# Redesigning a minibinder against THEM4

The target was acyl-coenzyme A thioesterase THEM4 from a candidate division WOR-3 bacterium.

Target sequence: MSSSNKLDLQDKDTCFVCGRSNPSGLRLPIVADDQGAHFEYVIPEHYQGWHGIAHGGIVATLLDELMAWSTKTRGYSTVTAEMNVRFRKPVPVGRKIYGQGWITAEQGRLVLAASRLTDPAGTVLAEATGKLWKVSERH

Starting minibinder sequence: MDDDFEDRTLRVIIHGSDPAALALAAAAAFARTPEERERALREASEFIERNFGIKVYARFLGPNTIEVTVED

The predicted pose of the binder on its target:
């Protein structure tokens, strides 16, 4: 039973960020590959904080999820201990954005990662760096 | 609208492992007064608990630093 330890976030279909069965969740279509994590997504309008602008917590959540998923192909899971988020430009609701996340360094149980959100023209809207701790691999 | 946007950096320290905890930090990202910050954190915490059954607490450690705790 590959899920006996129940630490694999991909198995939680009710996950707030990426779960497909959570009607109140983001249902983020995030994908991991050998370059890290990425998505394209339209933030639902009810997550706006200001007129037409995504709530900053949603932005931070997307950036963190990208960093967490960037380790998906590495054989371990992580927990985020700290992140720094730069809000450069408004992140729109109701319009397509793109996300990318990648590992910048690994040292023992510590993983350093980064992520960003861009618009269709490639303009960076928000970005983050993070310190993540490895947790039990493969469960 | 874009002219009112403030480019800013927010540091988030997280105790716990639930991705929803970060939604709380953003509630406070653009609050301008201490009273607005506390209200925003309380409202976001209530939203997360109501919709996901997860208790999340947050506090400011400095003007741009938020500590978030996820209760298991």
């Amino acid at each position: 039973m590959s899920s006996s330890n129940k630490l694999d976030l991909q198995d939680k279909d009710t996950c707030f960020v990426c779960g497909r069965s959570n009607p109140s969740g983001l249902r983020l279509p995030i994908v991991a590959d050998d370059q890290g994590a990425h998505f394209e997504y339209v933030i639902p309008e009810h997550y706006q904080g200001w007129h037409g602008i995504a709530h900053g917590g949603i932005v931070a959540t997307l950036l963190d999820e990208l960093m967490a998923w960037s380790t998906k192909t590495r054989g371990y899971s992580t927990v985020t201990a700290e992140m720094n988020v730069r809000f450069r430009k408004p992140v729109p609701v109701g319009r397509k954005i793109y996300g990318q996340g990648w590992i910048t360094a690994e040292q023992g149980r510590l993983v350093l990662a980064a992520s960003r959100l861009t618009d269709p023209a490639g303009t960076v809207l928000a970005e983050a760096t993070g310190k993540l701790w490895k947790v039990s691999e493969r469960h | 609208m874009d002219d009112d946007f403030e480019d800013r950096t927010l540091r988030v320290i997280i105790h716990g492992s639930d991705p929803a905890a970060l939604a709380l930090a953003a509630a406070a990202a653009f609050a301008r007064t201490p009273e607005e910050r506390e209200r925003a954190l309380r409202e976001a915490s209530e939203f997360i608990e109501r919709n996901f059954g997860i208790k999340v607490y947050a506090r400011f450690l400095g003007p741009n630093t938020i500590e978030v705790t996820v209760e298991d």

All structures and outcomes described here were computed, and none has been verified by experiment.

## 1. Positions 7, 10, 19 and 23

The first variant changed the binder's aspartate 7 to glutamate, leucine 10 to valine, proline 19 to threonine and alanine 23 to phenylalanine. Between the starting design and this variant, the better predicted binder was the variant, by far.

The starting design had no reliable placement on the target. Now binder Val10 lay against target Val85 and hydrogen-bonded to its backbone, strand to strand, while binder Glu7 formed a salt bridge with target Arg88. On the binder's first helix, Phe23 set its broad ring against target His55, Gly57 and Ile58, whereas Thr19 only grazed the surface. No replacement could be credited alone, and all four were carried forward as the working design.

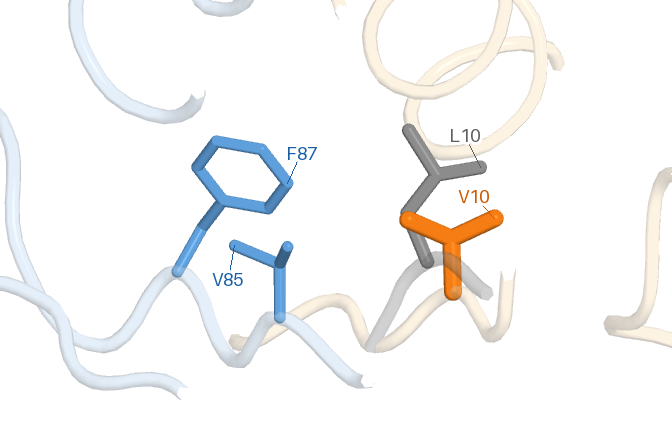
Leucine 10 to valine is shown with the old side chain in gray, the new one in orange, and target Val85 and Phe87 in blue. The close-ups each come from a single predicted structure, whose polar contacts are dashed; a bond that most other predictions lack is treated as absent in the text.

## 2. Positions 7, 12, 14 and 19

Next came glutamate 7 to aspartate, valine 12 to isoleucine, isoleucine 14 to alanine and threonine 19 to proline. Predicted binding by this variant trailed that of the working design.

The binder's shorter Asp7 paired with target Arg86 instead of Arg88. Binder residues 12 and 14 kept their backbone hydrogen bonds but stopped packing against target Met83 and Thr80, respectively. Looser packing along the strand may have outweighed new contacts, such as binder Pro19 with target Cys15.

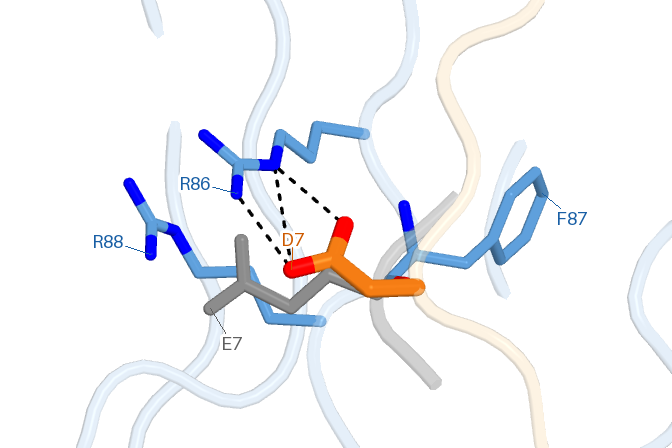
Glutamate 7 to aspartate appears beside target Arg86, Phe87 and Arg88.

## 3. Position 8

Consider arginine 8 to aspartate. It badly hurt predicted binding.

Arg8, on the binder's first strand, had shared a backbone hydrogen bond with target Phe87, and the variant could not be placed with confidence. Aspartate offers the same backbone atoms but is a poor strand former, so it may have unsettled the pairing.

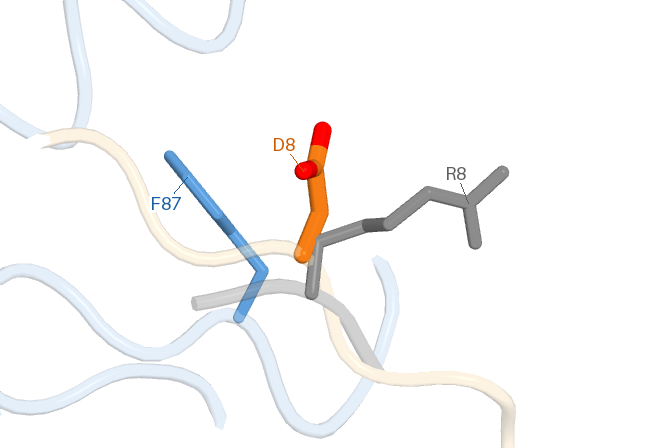
Arginine 8 to aspartate is drawn with target Phe87.

## 4. Position 51

With asparagine 51 changed to lysine, the modelled interaction gained strength over the working design.

Neither side chain, on the binder's second helix, made lasting contact with the target. Elsewhere, binder Ile13 came to rest on target Glu82, and binder Phe52 left target Phe16. These indirect changes did not clearly explain the gain. Lys51 joined the working design.

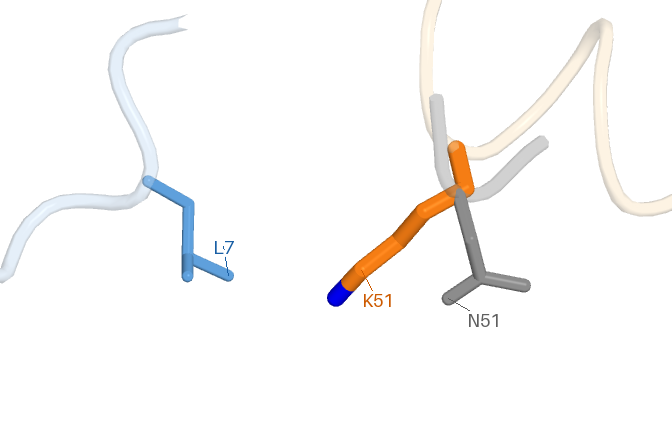
Asparagine 51 to lysine is shown with target Leu7.

## 5. Position 14

This variant changed isoleucine 14 to methionine. Of the two designs, the better predicted binder was the working design, by a wide margin.

Both binder residues lay against target Thr80 and hydrogen-bonded to the backbone of target Ala81, so the contacts offered no explanation. Isoleucine branches close to the backbone and favors strands, a support that flexible methionine may not have supplied.

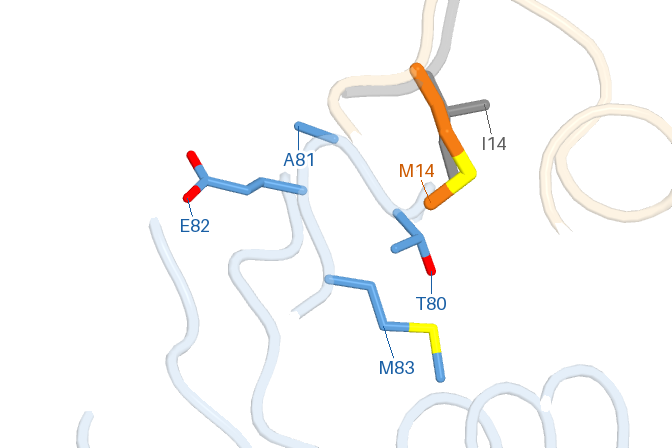
Isoleucine 14 to methionine appears alongside target Thr80 through Met83.

## 6. Position 7

After a change of glutamate 7 to valine, computed binding fell far behind that of the working design.

From its binder loop, Glu7 had formed salt bridges with target Arg86 and Arg88. Valine still touched both arginines but could not complement their charge, a likely reason for the drop. Binder Thr9, Val12 and Ile13 also lost packing along the target strand.

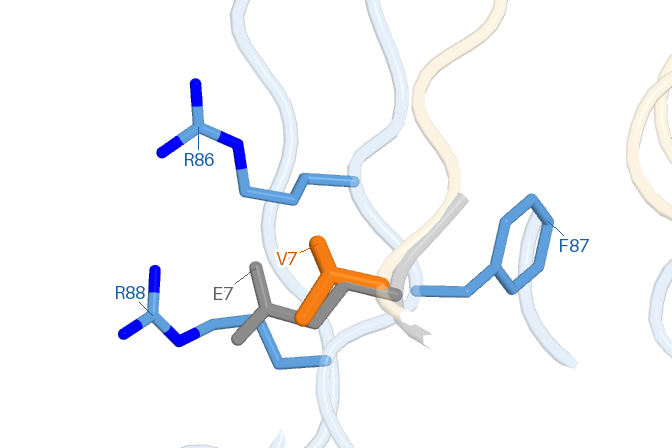
Glutamate 7 to valine is pictured with target Arg86, Phe87 and Arg88.

## 7. Position 22

Let's look at leucine 22 to phenylalanine. It weakened predicted binding.

Leu22, on the binder's first helix, had nestled against target Ala60, Asp64 and Met83. The ring kept those partners and added target Thr61, but the binder shifted and its Val12 lost packing with target Met83. The extra bulk was probably accommodated at the strand's expense.

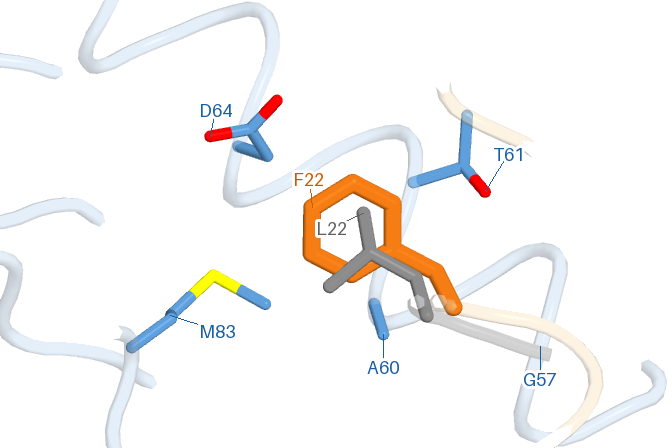
Leucine 22 to phenylalanine is shown among target Ala60, Thr61, Asp64 and Met83.

## 8. Position 9

On changing threonine 9 to isoleucine, the predicted interaction lost much of its strength against the working design.

Thr9, on the binder's pairing strand, had leaned on target Arg86, and the variant found no dependable binding position. Both side chains suit strands, so threonine's smaller size or polar hydroxyl may have mattered beside the charged arginine.

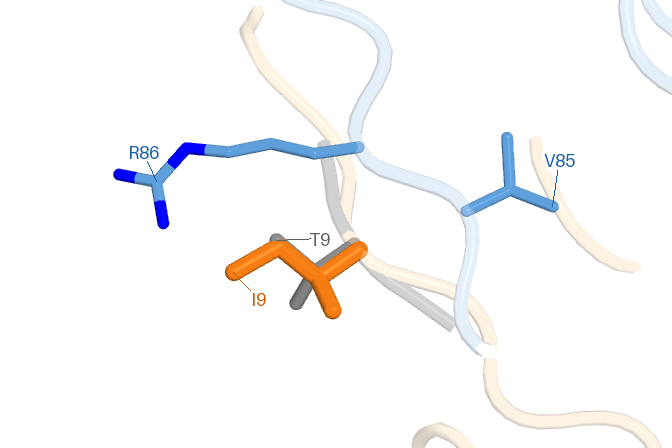
Threonine 9 to isoleucine appears with target Val85 and Arg86.

## 9. Position 12

Here the replacement was valine 12 to phenylalanine. Between variant and working design, the far better modelled binder was the working design.

Binder Phe12 preserved valine's packing and backbone bond with target Met83 and also reached target Ala60 and Val85. However, binder Thr9 parted from target Arg86, and binder Phe23 from target His55. The large ring may have made its new contacts by distorting the fit elsewhere.

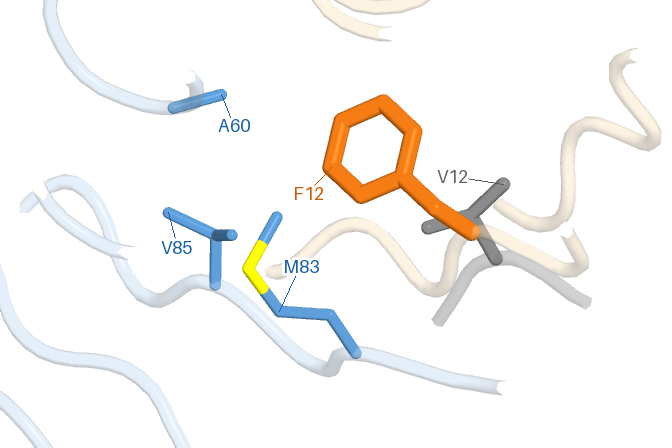
Valine 12 to phenylalanine is drawn with target Ala60, Met83 and Val85.

## 10. Position 10

With valine 10 changed to tryptophan, predicted binding lagged far behind that of the working design.

Binder Val10 had paired its backbone with target Val85, whereas the variant had no convincing bound arrangement. Tryptophan was plausibly too large to let the strands approach within hydrogen-bonding distance.

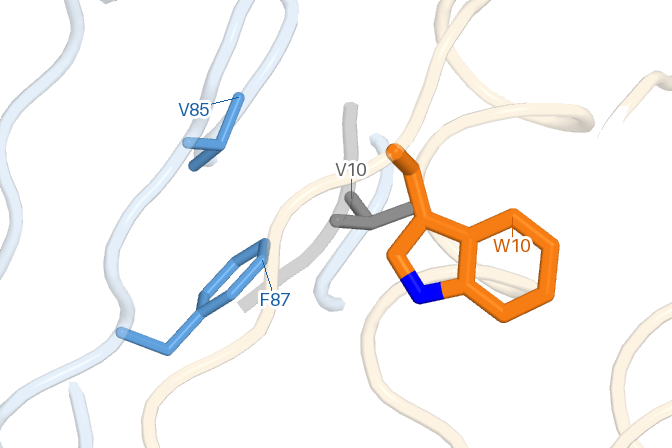
Valine 10 to tryptophan is shown near target Val85 and Phe87.

## 11. Positions 8, 10, 17 and 51

Now take arginine 8 to isoleucine, valine 10 to threonine, serine 17 to arginine and lysine 51 to glutamine. Together they greatly reduced predicted binding.

No trustworthy complex emerged. Binder Arg8 and Val10 had paired with target Phe87 and Val85, while binder Ser17 and Lys51 had lacked steady partners. That made the strand replacements natural suspects, although position 51 had already mattered without direct contact.

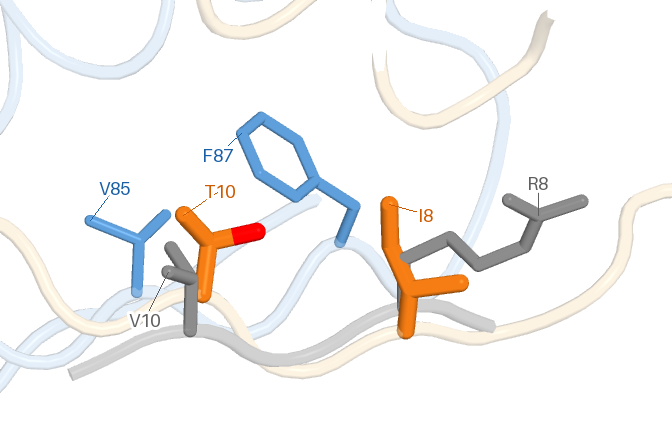
Valine 10 to threonine and arginine 8 to isoleucine appear with target Val85 and Phe87.

## 12. Position 26

Changing alanine 26 to threonine left the computed interaction much weaker than the working design's.

Ala26, on the binder's first helix, had sat against target Gly56, where the lack of a side chain allows a close approach. Threonine only brushed target Gly57 and Ala60, and the binder moved, losing packing at its Thr9 and Ile13. There was apparently too little room for a branched residue.

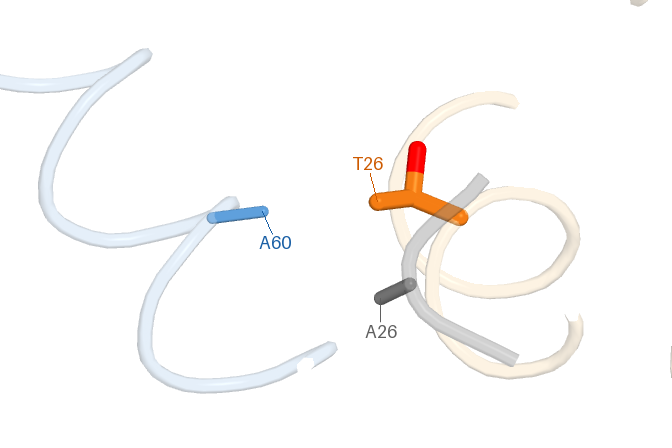
Alanine 26 to threonine is shown near target Ala60, with the old binder overlaid on the new pose.

## 13. Positions 1, 23, 52 and 72

This variant combined methionine 1 to arginine, phenylalanine 23 to leucine, phenylalanine 52 to leucine and aspartate 72 to serine. Of the two designs, the one expected to bind far better was the working design.

Among these binder positions, only 23 steadily touched the target at this stage. Leucine there still met target Gly57 and Ile58 but no longer His55, and binder Thr9 and Val12 lost packing too. Removing that ring was a plausible cause, though it was not tested alone.

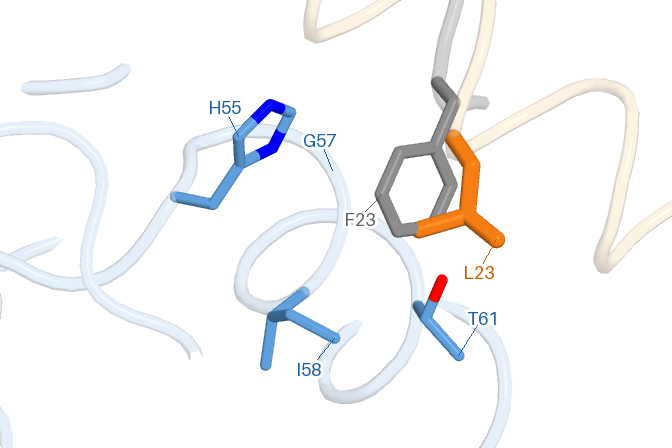
Phenylalanine 23 to leucine is pictured with target His55, Gly57, Ile58 and Thr61.

## 14. Position 17

With serine 17 changed to glutamate, predicted binding surpassed that of the working design.

Ser17, in a binder loop, had no consistent target partner, while the longer glutamate just reached target Lys6. Attraction between opposite charges may have helped, although no salt bridge was seen. Glu17 was kept in the working design.

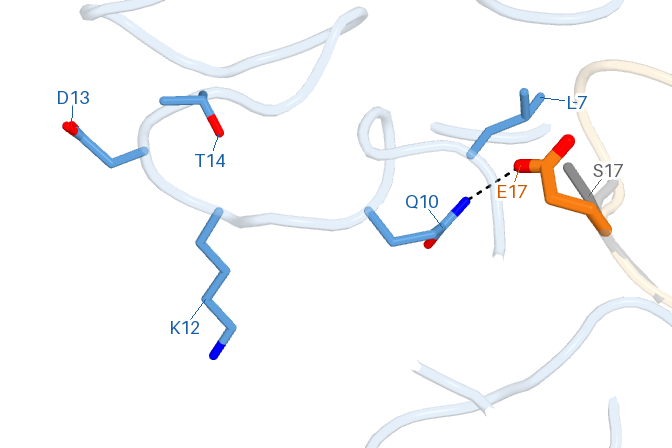
Serine 17 to glutamate appears with target Leu7, Gln10, Lys12, Asp13 and Thr14.

## 15. Positions 6, 17, 22 and 72

Let's turn to glutamate 6 to alanine, glutamate 17 to leucine, leucine 22 to isoleucine and aspartate 72 to threonine. The combination severely hurt modelled binding.

The variant's position on the target became uncertain. Binder Glu6 and Glu17 had lightly touched target Phe87 and Lys6, and binder Leu22 had fitted against target Ala60, Asp64 and Met83. Altered branching at position 22 or the loss of negative charge could have contributed, but their effects could not be separated.

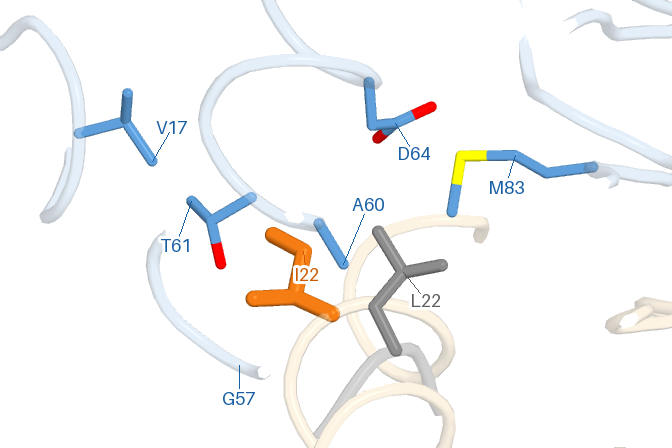
Leucine 22 to isoleucine is drawn among target Ala60, Thr61, Asp64 and Met83.

## 16. Position 36

On changing glutamate 36 to alanine, the predicted interaction lost strength against the working design.

This position on the binder's second helix had no stable target contact before or after, so the interface did not explain the result. An effect on the binder's own fold or overall charge was possible.

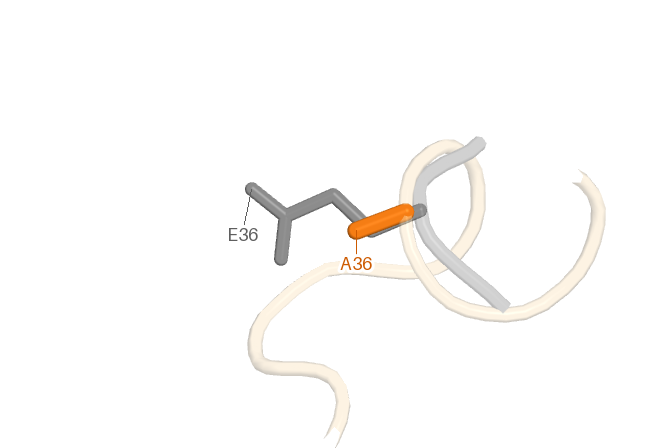
Glutamate 36 to alanine is shown with the old binder overlaid on the new pose and no target residue close enough to draw.

## 17. Position 27

Next was alanine 27 to glycine. Of this variant and the working design, the stronger predicted binder was the working design, by a long way.

Neither residue held on to the target, yet the binder shifted, and its Arg8, Thr9 and Val12 lost their packing. Glycine tends to destabilize helices, so it may have loosened the binder's first helix and, indirectly, the pairing strand.

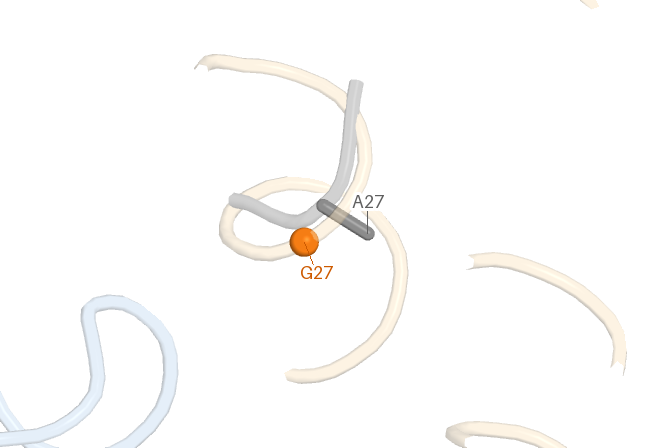
Alanine 27 to glycine is pictured with no target residue near enough to include.

## 18. Position 14

When the only change was isoleucine 14 to alanine, computed binding fell far short of the working design's.

The backbone bond to target Ala81 survived, but packing against target Thr80 vanished. The binder also moved, losing packing at its Arg8, Thr9 and Val12. Since methionine had reached target Thr80 and still fared poorly, isoleucine's branched shape probably mattered beyond simple reach.

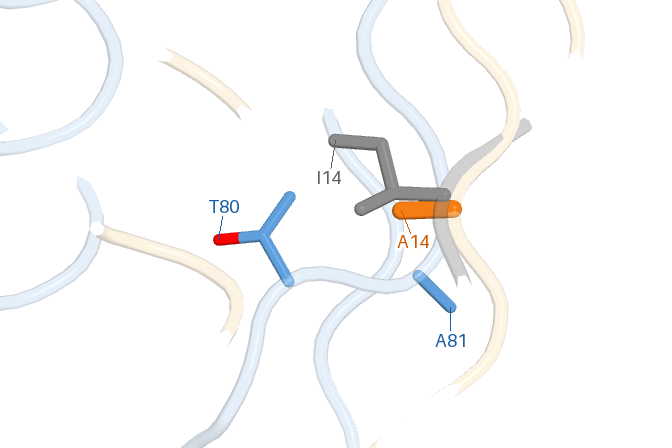
Isoleucine 14 to alanine appears beside target Thr80 and Ala81.

## 19. Positions 5, 8, 17 and 22

Consider phenylalanine 5 to tryptophan, arginine 8 to tyrosine, glutamate 17 to glutamine and leucine 22 to tyrosine. Together they sharply lowered predicted binding.

The variant could not be reliably positioned. Phe5, in a binder loop, had been cradled by target Trp50 and Phe87 through Pro90, and binder Arg8 had also rested on target Phe87. New rings may have crowded that patch or the site of binder Leu22, and the charge near target Lys6 was gone too. No single cause was isolated.

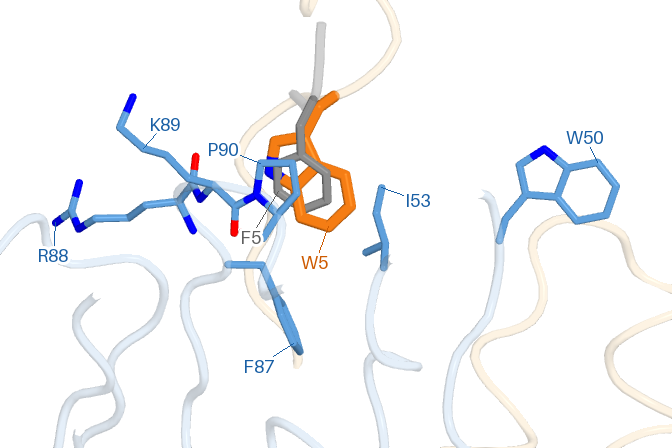
Phenylalanine 5 to tryptophan is shown with target Trp50, Ile53 and Phe87 through Pro90.

## What this target wants from a binder

The best design overall was variant 14: MDDDFEERTVRVIIHGEDTAALFLAAAAAFARTPEERERALREASEFIERKFGIKVYARFLGPNTIEVTVED

It carried Glu7, Val10, Glu17, Thr19, Phe23 and Lys51, and was predicted to bind far better than the start, with a confidently modelled interface.

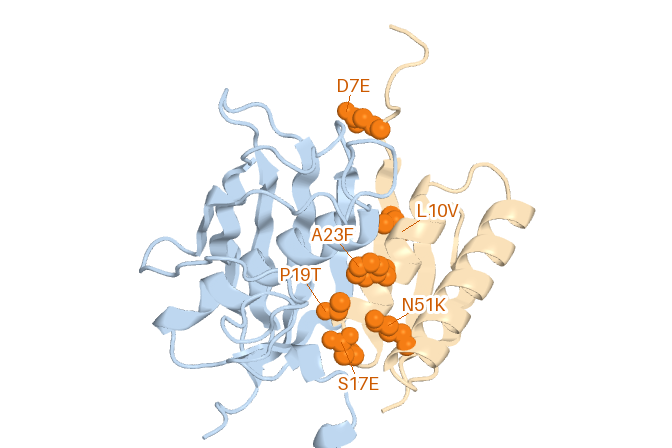
The final complex is shown with the target in pale blue, the binder in pale orange and side chains that differ from the start as orange spheres.

The predictions favor a binder strand, residues 8 to 14, paired backbone to backbone with target Ala81 through Phe87. Branched side chains of modest size suit it, namely binder Thr9, Val10, Val12 and Ile14. Binder Arg8 lies on target Phe87, and salt bridges join binder Glu7 to target Arg88 and binder Arg11 to target Glu82.

Beside that strand, they favor a closely fitted binder helix: Leu22 against target Ala60 and Met83, small Ala26 against target Gly56, and probably an aromatic residue at 23. Binder Phe5 and Phe30 cover target Trp50 and Phe87, though neither was varied alone. Binder Glu17 and Lys51 also help, and Glu36 is worth keeping, despite little or no direct contact.

The predictions argue against extra bulk at binder positions 10, 12, 22 and 26, losing the negative charge at 7, aspartate at 8, isoleucine at 9, methionine or alanine at 14, and glycine at 27.